Client: The target is the pyrroline-5-carboxylate reductase catalytic N-terminal domain-containing protein from Serratia odorifera.

Its sequence is: MKKIGILGVDELTAQLVRQLFLAAPDAQVFLSPGQPERINALAMDFPCWTMADNQAVIDEAELLLVSWPLYALPELASQIRLRPAQMLIYLTAGLPAAVLRQIFRHDHCVIMSQATPLAPRRPDALAIAPGTPIQQIFALLNEMPMLIGGVDTIEISWQATP

The starting minibinder is: MEEEEELSEEEIEEIKEEIKRVYEAWFEIFIEAIEESENIEDGEAVYEFVKSVMKENASAVGPKVYDGVKDFIEELMELMEEVYEEWMKRMRR

The two are predicted to dock like this:
Amino acid sequence: MKKIGILGVDELTAQLVRQLFLAAPDAQVFLSPGQPERINALAMDFPCWTMADNQAVIDEAELLLVSWPLYALPELASQIRLRPAQMLIYLTAGLPAAVLRQIFRHDHCVIMSQATPLAPRRPDALAIAPGTPIQQIFALLNEMPMLIGGVDTIEISWQATP
Amino acid sequence: MEEEEELSEEEIEEIKEEIKRVYEAWFEIFIEAIEESENIEDGEAVYEFVKSVMKENASAVGPKVYDGVKDFIEELMELMEEVYEEWMKRMRR
Repeated sequence: MKKIGILGVDELTAQLVRQLFLAAPDAQVFLSPGQPERINALAMDFPCWTMADNQAVIDEAELLLVSWPLYALPELASQIRLRPAQMLIYLTAGLPAAVLRQIFRHDHCVIMSQATPLAPRRPDALAIAPGTPIQQIFALLNEMPMLIGGVDTIEISWQATP
Repeated sequence: MEEEEELSEEEIEEIKEEIKRVYEAWFEIFIEAIEESENIEDGEAVYEFVKSVMKENASAVGPKVYDGVKDFIEELMELMEEVYEEWMKRMRR
């Protein structure tokens, strides 16, 4: 399994990290700084690496999962340096691929949006079956071909069930 | 009862400058993303998305700071609309 960096430890990403460790106890996860209570809770429950800053996460990671306020994305992008081979995965719905690439000036960007019955489907989006374990989703992302000059949208259904 | 911490004059000016930088960055992203767009559907999605982000940012700024950057934000959003309309004319010929 590739090393996974979390940029933005919030309720959604904390839940994804918990699901990942439950499915793959040997996962390698690197957490950016955030609310100390949330960071400490994850680190006490699972063997996460708590990093000193965002760049320290990037330096370790092969896959970057980003959950960040939209208005602050350009500032984040200006403060970090990505390697060309890294895959950046942004958690949102409705973000145009061209915007994400321009924000980060990075070709290997994937939009991971939750498919809903009410959301319009993109014809070129990769649809992942509901209920697919999170570890299998990350394994698929590791094996997908990189597209130069394009952005792939992946519609993923995942549910946090206690 | 709401209690707000009073911000110094220097703190207010620093926040104003940060907000202007954020809006300038989104404007630049829009310019590059719209020129990358190859069809009307993609360009419209870019415009509507960036417009919605800039509107949401404006509503999230406290009223004291907003008054100081309002004209700047409005000018950028007007310019963004002009760029979009010019791009649309080129796409429709």

Consultant: All structures and binding changes here are computational predictions, and none is confirmed by measurement.

Client: For the first step, how's binding affected by changing the binder's Glu36 to Gln?

Consultant: Negatively, the prediction says. Glu36, on helix 1, lies against the target's Ala98, forms a salt bridge with its Arg101 and hydrogen-bonds to its Gln102. Glutamine has a similar shape but no charge, so losing the salt bridge is a plausible cause. The variant has no reliable placement on the target to confirm that.

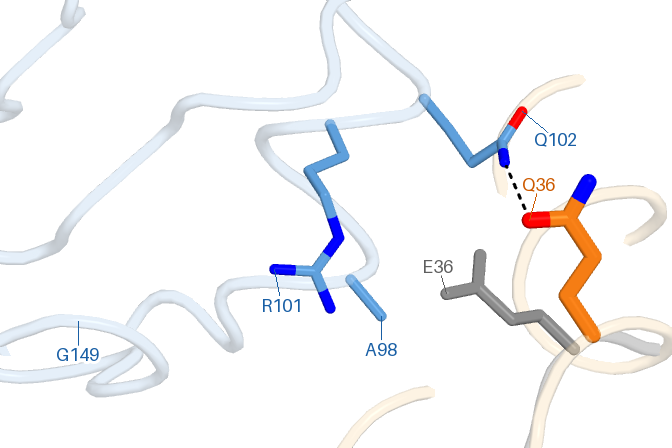
Glu36 to Gln beside target Ala98, Arg101 and Gln102, with the old side chain gray, the new one orange and target residues blue. Only one of the repeated predictions is pictured each time, with dashes for its possible hydrogen bonds; the description keeps to bonds found in a majority of the models.

Client: Does Ala33 to Leu weaken or strengthen binding?

Consultant: It weakens predicted binding. The binder's Ala33, also on helix 1, sets its methyl group against target Ala98 and Val99. Where leucine would sit is uncertain, but it may be too bulky for so close an approach. The starting design remains the incumbent, our best so far.

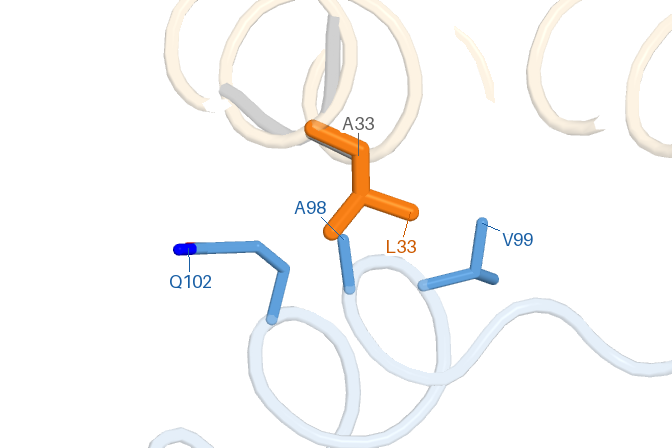
Ala33 to Leu, overlaid on the earlier design's pose, with target Ala98, Val99 and Gln102.

Client: Quick sanity check on Tyr23 to Ser: gain, loss, or wash?

Consultant: A predicted gain, so Ser23 joins the incumbent. Neither side chain makes a lasting contact with the target from this helix 1 position, so the contacts don't explain the improvement.

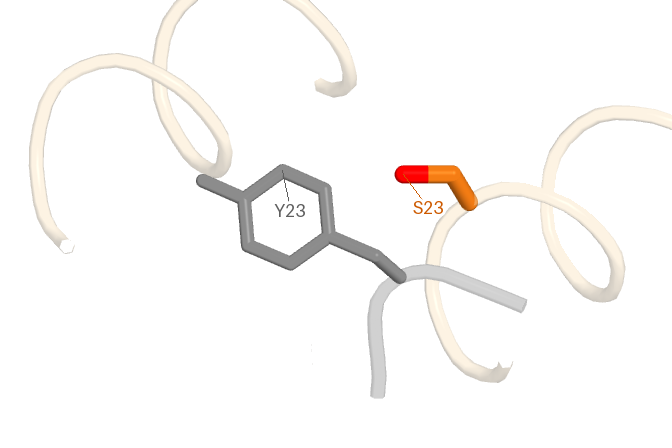
Tyr23 to Ser, with no target residue close enough to draw.

Client: Do Ser8 to Thr, Ile31 to Val and Asp42 to Glu together reduce the binder's affinity?

Consultant: No, predicted affinity seems steady, and the incumbent stays. Binder positions 8, in a loop, and 31, on helix 1, don't engage the target before or after. Asp42, on helix 2, sits near the target's similarly negative Asp124. Glu42 no longer does, but the combination brings no net benefit.

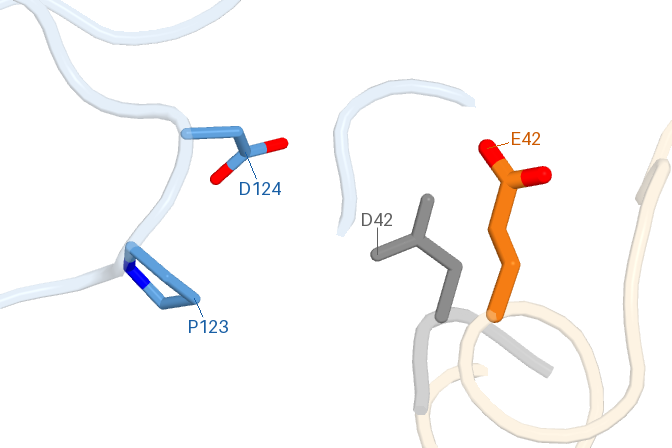
Asp42 to Glu, with target Pro123 and Asp124.

Client: How would binding shift if the binder took on Glu41 to Asp, Asp42 to Trp and Val53 to Leu?

Consultant: It is expected to weaken greatly, so none is kept. All three are on helix 2. Glu41 has no regular partner, Asp42 is near target Asp124, and Val53 makes a hydrophobic contact with target Leu70. Leucine might crowd that contact, or tryptophan might be hard to accommodate. The variant has no dependable bound arrangement, and the three effects can't be separated.

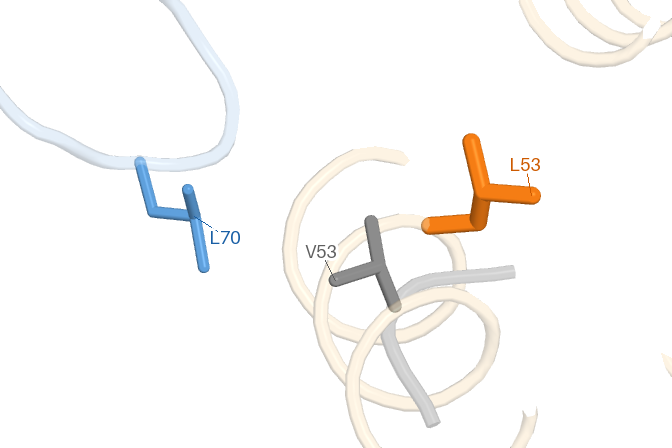
Val53 to Leu, overlaid on the earlier design's pose, with target Leu70.

Client: If Glu32 to Ile, Ala33 to Ile and Phe49 to Arg were made, would binding suffer?

Consultant: Yes, predicted binding would suffer badly, and the incumbent stands. The binder's Glu32 rests against target Gln102, and its Ala33 against target Ala98 and Val99. Phe49, on helix 2, covers a largely nonpolar target patch of Leu70, Gly94, Leu95, Pro96 and Val99. The new contacts are unresolved. Burying arginine's charge there is probably costly, though either isoleucine could contribute.

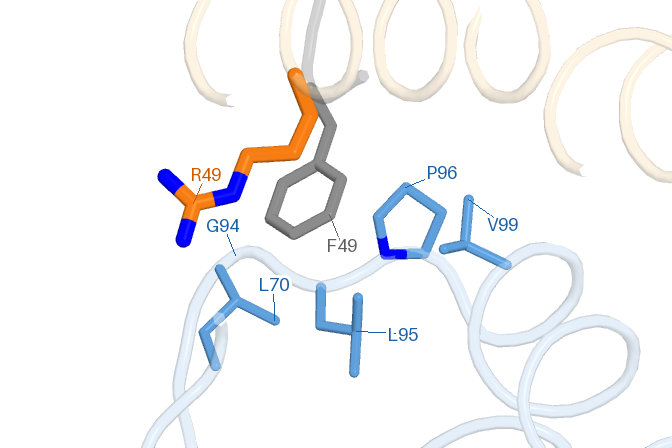
Phe49 to Arg, overlaid on the earlier design's pose, with target Leu70, Gly94, Leu95, Pro96 and Val99.

Client: How's binding affected by Ile29 to Glu, Ala33 to Tyr and Glu41 to Asp?

Consultant: Very negatively in the prediction, so all are dropped. Ile29, on helix 1, nestles against target Pro74 and Ile103, which offer a carboxylate nothing to replace its surrounding water. Tyrosine adds bulk where alanine meets target Ala98 and Val99, while binder Glu41 has no stable contact to lose. I suspect the first two mutations, but neither is isolated and the variant can't be placed reliably.

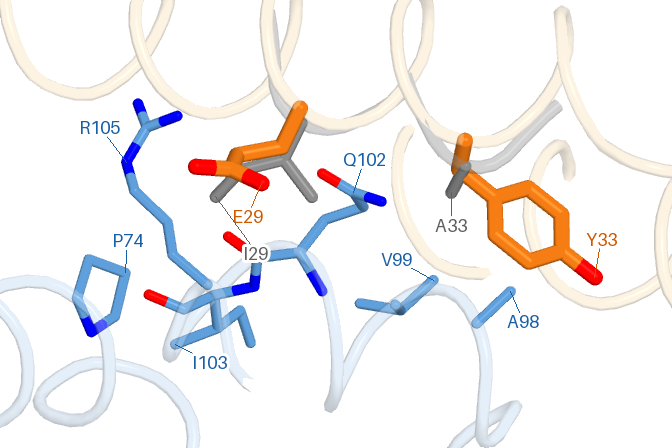
Ile29 to Glu and Ala33 to Tyr, overlaid on the earlier design's pose, with target Pro74, Ala98, Val99 and Ile103.

Client: Does Glu18 to Arg weaken or strengthen binding?

Consultant: It strengthens predicted binding greatly, and Arg18 is carried forward. Glu18, on helix 1, has no persistent contact in the incumbent, though in the starting design it lies near the target's negative Glu75. Arginine forms a salt bridge with that residue, turning possible repulsion into attraction. The binder's Val22 also gains contact with target Glu75, and its Trp26 regains the starting design's contact with target Tyr71, including a hydrogen bond to that residue's backbone. The bridge may help seat this stretch of helix.

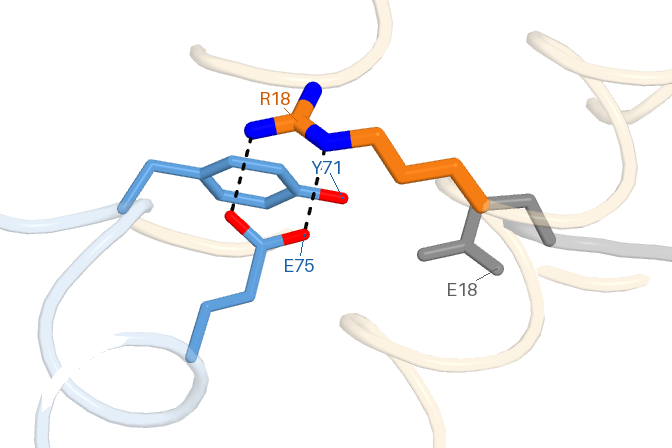
Glu18 to Arg, with target Tyr71 and Glu75.

Client: Quick check on Val22 to Leu with Trp26 to Phe: gain, loss, or wash?

Consultant: A large predicted loss, so neither is kept. On helix 1, Val22 touches target Tyr71 and Glu75, while Trp26 spans target Leu70, Tyr71, Pro74, Val99 and Ile103. Phenylalanine is smaller and lacks the ring NH that bonds to the Tyr71 backbone. That could explain the loss, but the variant's placement is uncertain and leucine may share the blame.

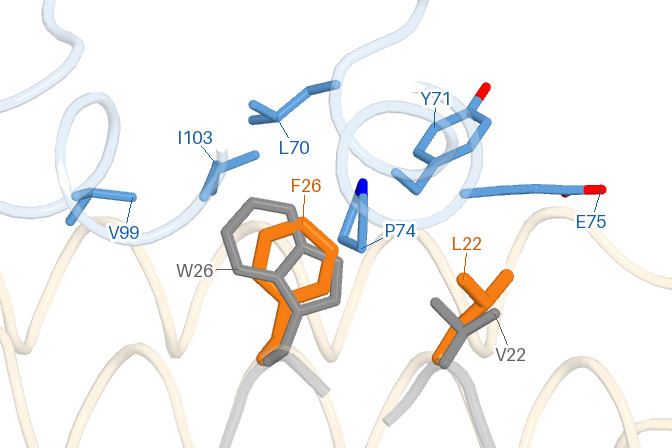
Trp26 to Phe and Val22 to Leu, with target Leu70, Tyr71, Pro74, Glu75, Val99 and Ile103.

Client: Do Ser23 to Ala, Asp42 to Asn and Phe49 to Pro reduce affinity?

Consultant: Yes, computed affinity seems to fall sharply, and the incumbent holds. The binder's Ser23 only grazes target Tyr71, and its Asp42 now has no consistent partner. Proline at 49 removes the aromatic ring from the target patch around Leu95 and Pro96, and can distort helix 2 because it lacks a backbone NH. It is my main suspect, although this step yields no trustworthy complex and doesn't isolate it.

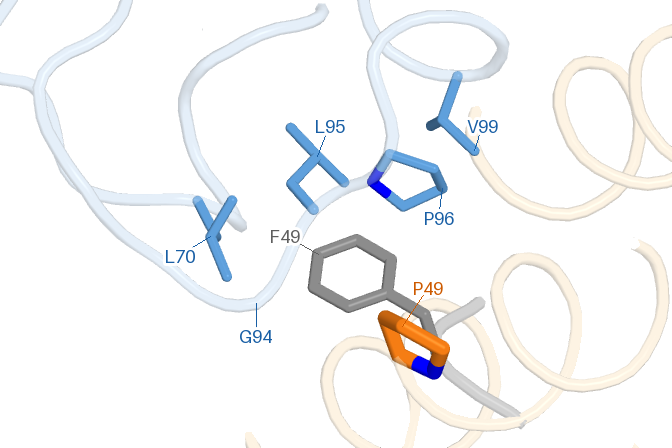
Phe49 to Pro, with target Leu70, Gly94, Leu95, Pro96 and Val99.

Client: How would binding shift if the binder took on Val69 to Thr?

Consultant: It would likely weaken a great deal, by the prediction, so valine stays. Neither residue has a sustained target contact from this spot on helix 3. Threonine swaps a methyl for a hydroxyl, which might affect the binder's own fold, but the contacts offer no explanation.

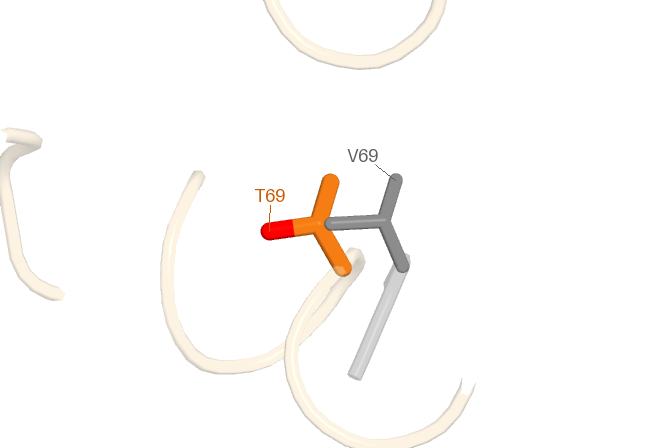
Val69 to Thr, with no target residue near enough to show.

Client: If Ala25 to Met and Glu32 to Leu were made, would binding suffer?

Consultant: No, modelled binding would actually improve, and both helix 1 mutations enter the incumbent. Ala25 meets target Pro74, whereas the longer, flexible methionine also reaches target Glu75. Leu32 keeps glutamate's contact with target Gln102 while shedding the charge. Extra nonpolar contact may help at either position, so neither gets sole credit.

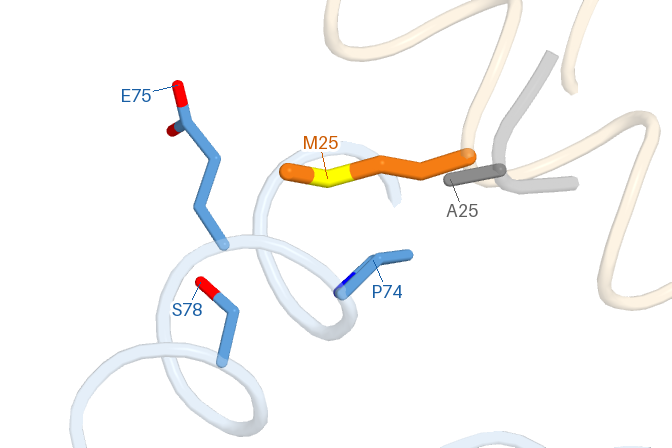
Ala25 to Met, with target Pro74, Glu75 and Ser78.

Client: How's binding affected by Glu2 to Pro, Val22 to Ile and Ala45 to Glu?

Consultant: Positively, as computed, and all three are kept. Binder position 2, in a loop, stays out of the interface. Ile22 retains valine's contacts with target Tyr71 and Glu75, adding a carbon while preserving the branch near the backbone. On helix 2, Ala45 only brushes target Pro96, while Glu45 lies against it, perhaps using its methylene groups. A snugger fit at 22 or 45 is plausible, but their shares are unknown.

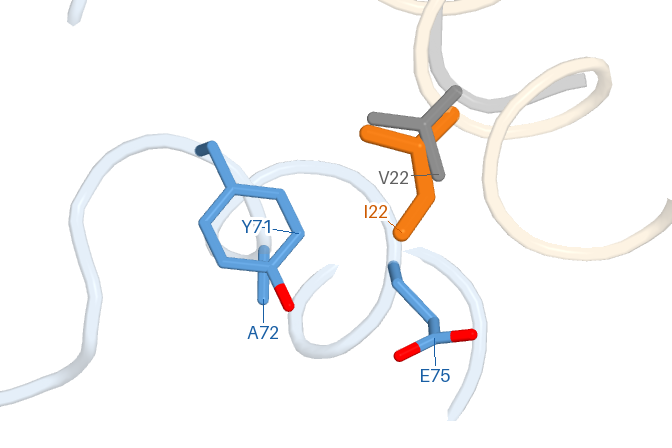
Val22 to Ile, with target Tyr71, Ala72 and Glu75.

Client: Does Glu36 to Arg weaken or strengthen binding?

Consultant: It weakens predicted binding severely, so Glu36 stays. Glutamate now just skims target Gln102, and arginine makes fuller contact there. Elsewhere, however, binder Trp26 loses target Val99 and binder Val53 loses target Tyr71. Since glutamine also fares worse, negative charge may suit this neighborhood of target Arg101, even though the incumbent no longer shows the original salt bridge.

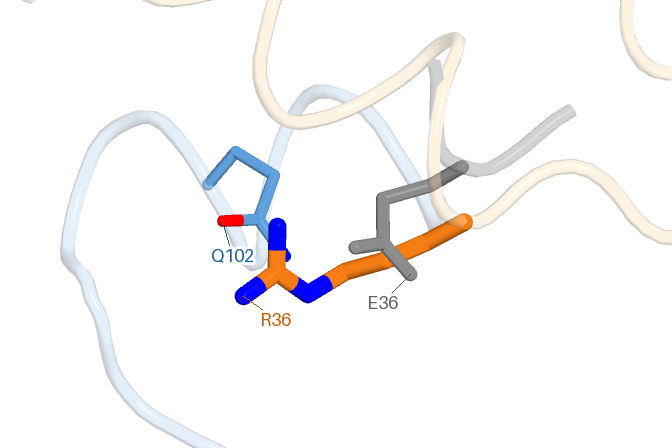
Glu36 to Arg, with target Gln102.

Client: Quick sanity check on Val61 to Leu: gain, loss, or wash?

Consultant: A predicted wash, leaving the incumbent unchanged. This binder loop position makes no lasting target contact with either residue, consistent with a mild hydrophobic swap mattering little.

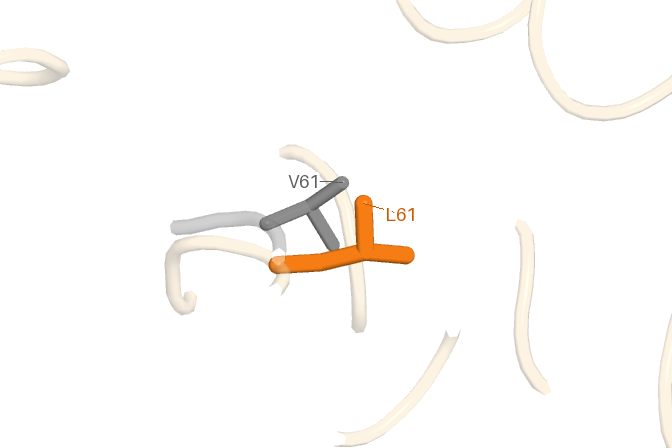
Val61 to Leu, with no target residue within drawing range.

Client: Does Val69 to Thr reduce affinity when made on the present incumbent?

Consultant: No, predicted affinity seems steady, and the mutation isn't adopted. Again, neither side chain engages the target. The same mutation gives a large predicted loss on the earlier incumbent, and the contacts don't account for the difference. It may reflect the surrounding sequence or variability in the predictions.

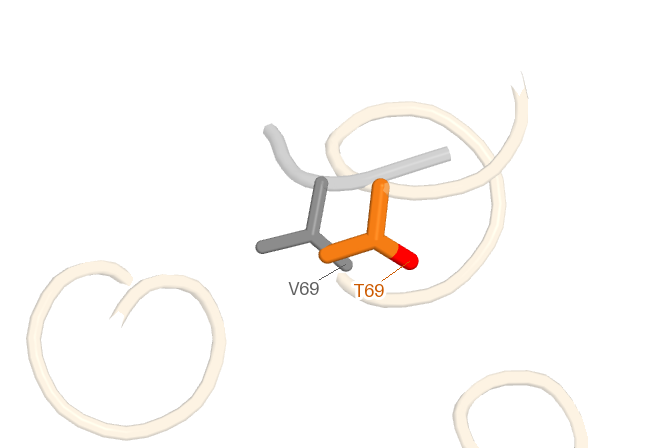
Val69 to Thr, with no target residue close enough to appear.

Client: Which design comes out best overall?

Consultant: The one carrying Glu2 to Pro, Glu18 to Arg, Val22 to Ile, Tyr23 to Ser, Ala25 to Met, Glu32 to Leu and Ala45 to Glu. Its predicted binding is far better than the starting design's, and its interface is modelled with confidence.

Its sequence is: MPEEEELSEEEIEEIKERIKRISEMWFEIFILAIEESENIEDGEEVYEFVKSVMKENASAVGPKVYDGVKDFIEELMELMEEVYEEWMKRMRR

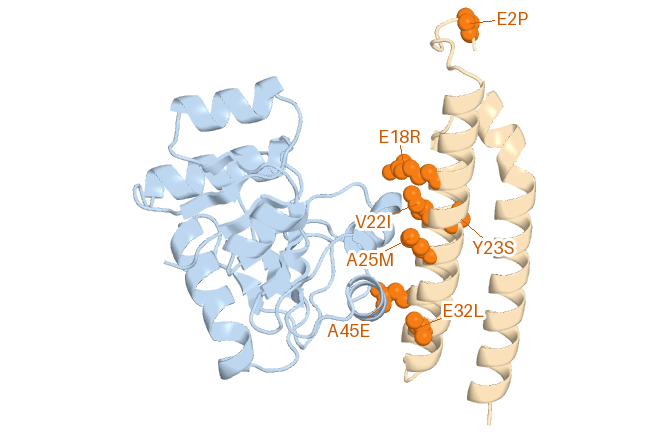
The whole final complex, with the target pale blue, the binder pale orange and side chains that differ from the start as orange spheres.

Client: So what does this target want from a binder?

Consultant: The predictions favor a mostly hydrophobic face on helices 1 and 2, centered on Trp26 and Phe49. The tryptophan lies among target Leu70, Pro74, Val99 and Ile103 and hydrogen-bonds to the target's Tyr71 backbone. The phenylalanine covers the target loop from Gly94 to Pro96. The binder's Ile29, Val46, Val53 and small Ala33 complete that surface, with its Asn57 against target Tyr71.

At the edges, they favor a positive residue at binder position 18 to pair with target Glu75, the clearest gain from a single mutation, and keeping glutamate at binder position 36. The binder's Ile22, Met25, Leu32 and Glu45 are supported only in combinations, and its Ser23 helps for reasons unknown.

They disfavor neutralizing or reversing the charge at binder position 36 and enlarging Ala33. On the less direct evidence of combined mutations, they also argue against charge at binder positions 29 or 49, proline at 49, and a smaller ring without a hydrogen-bond donor at 26.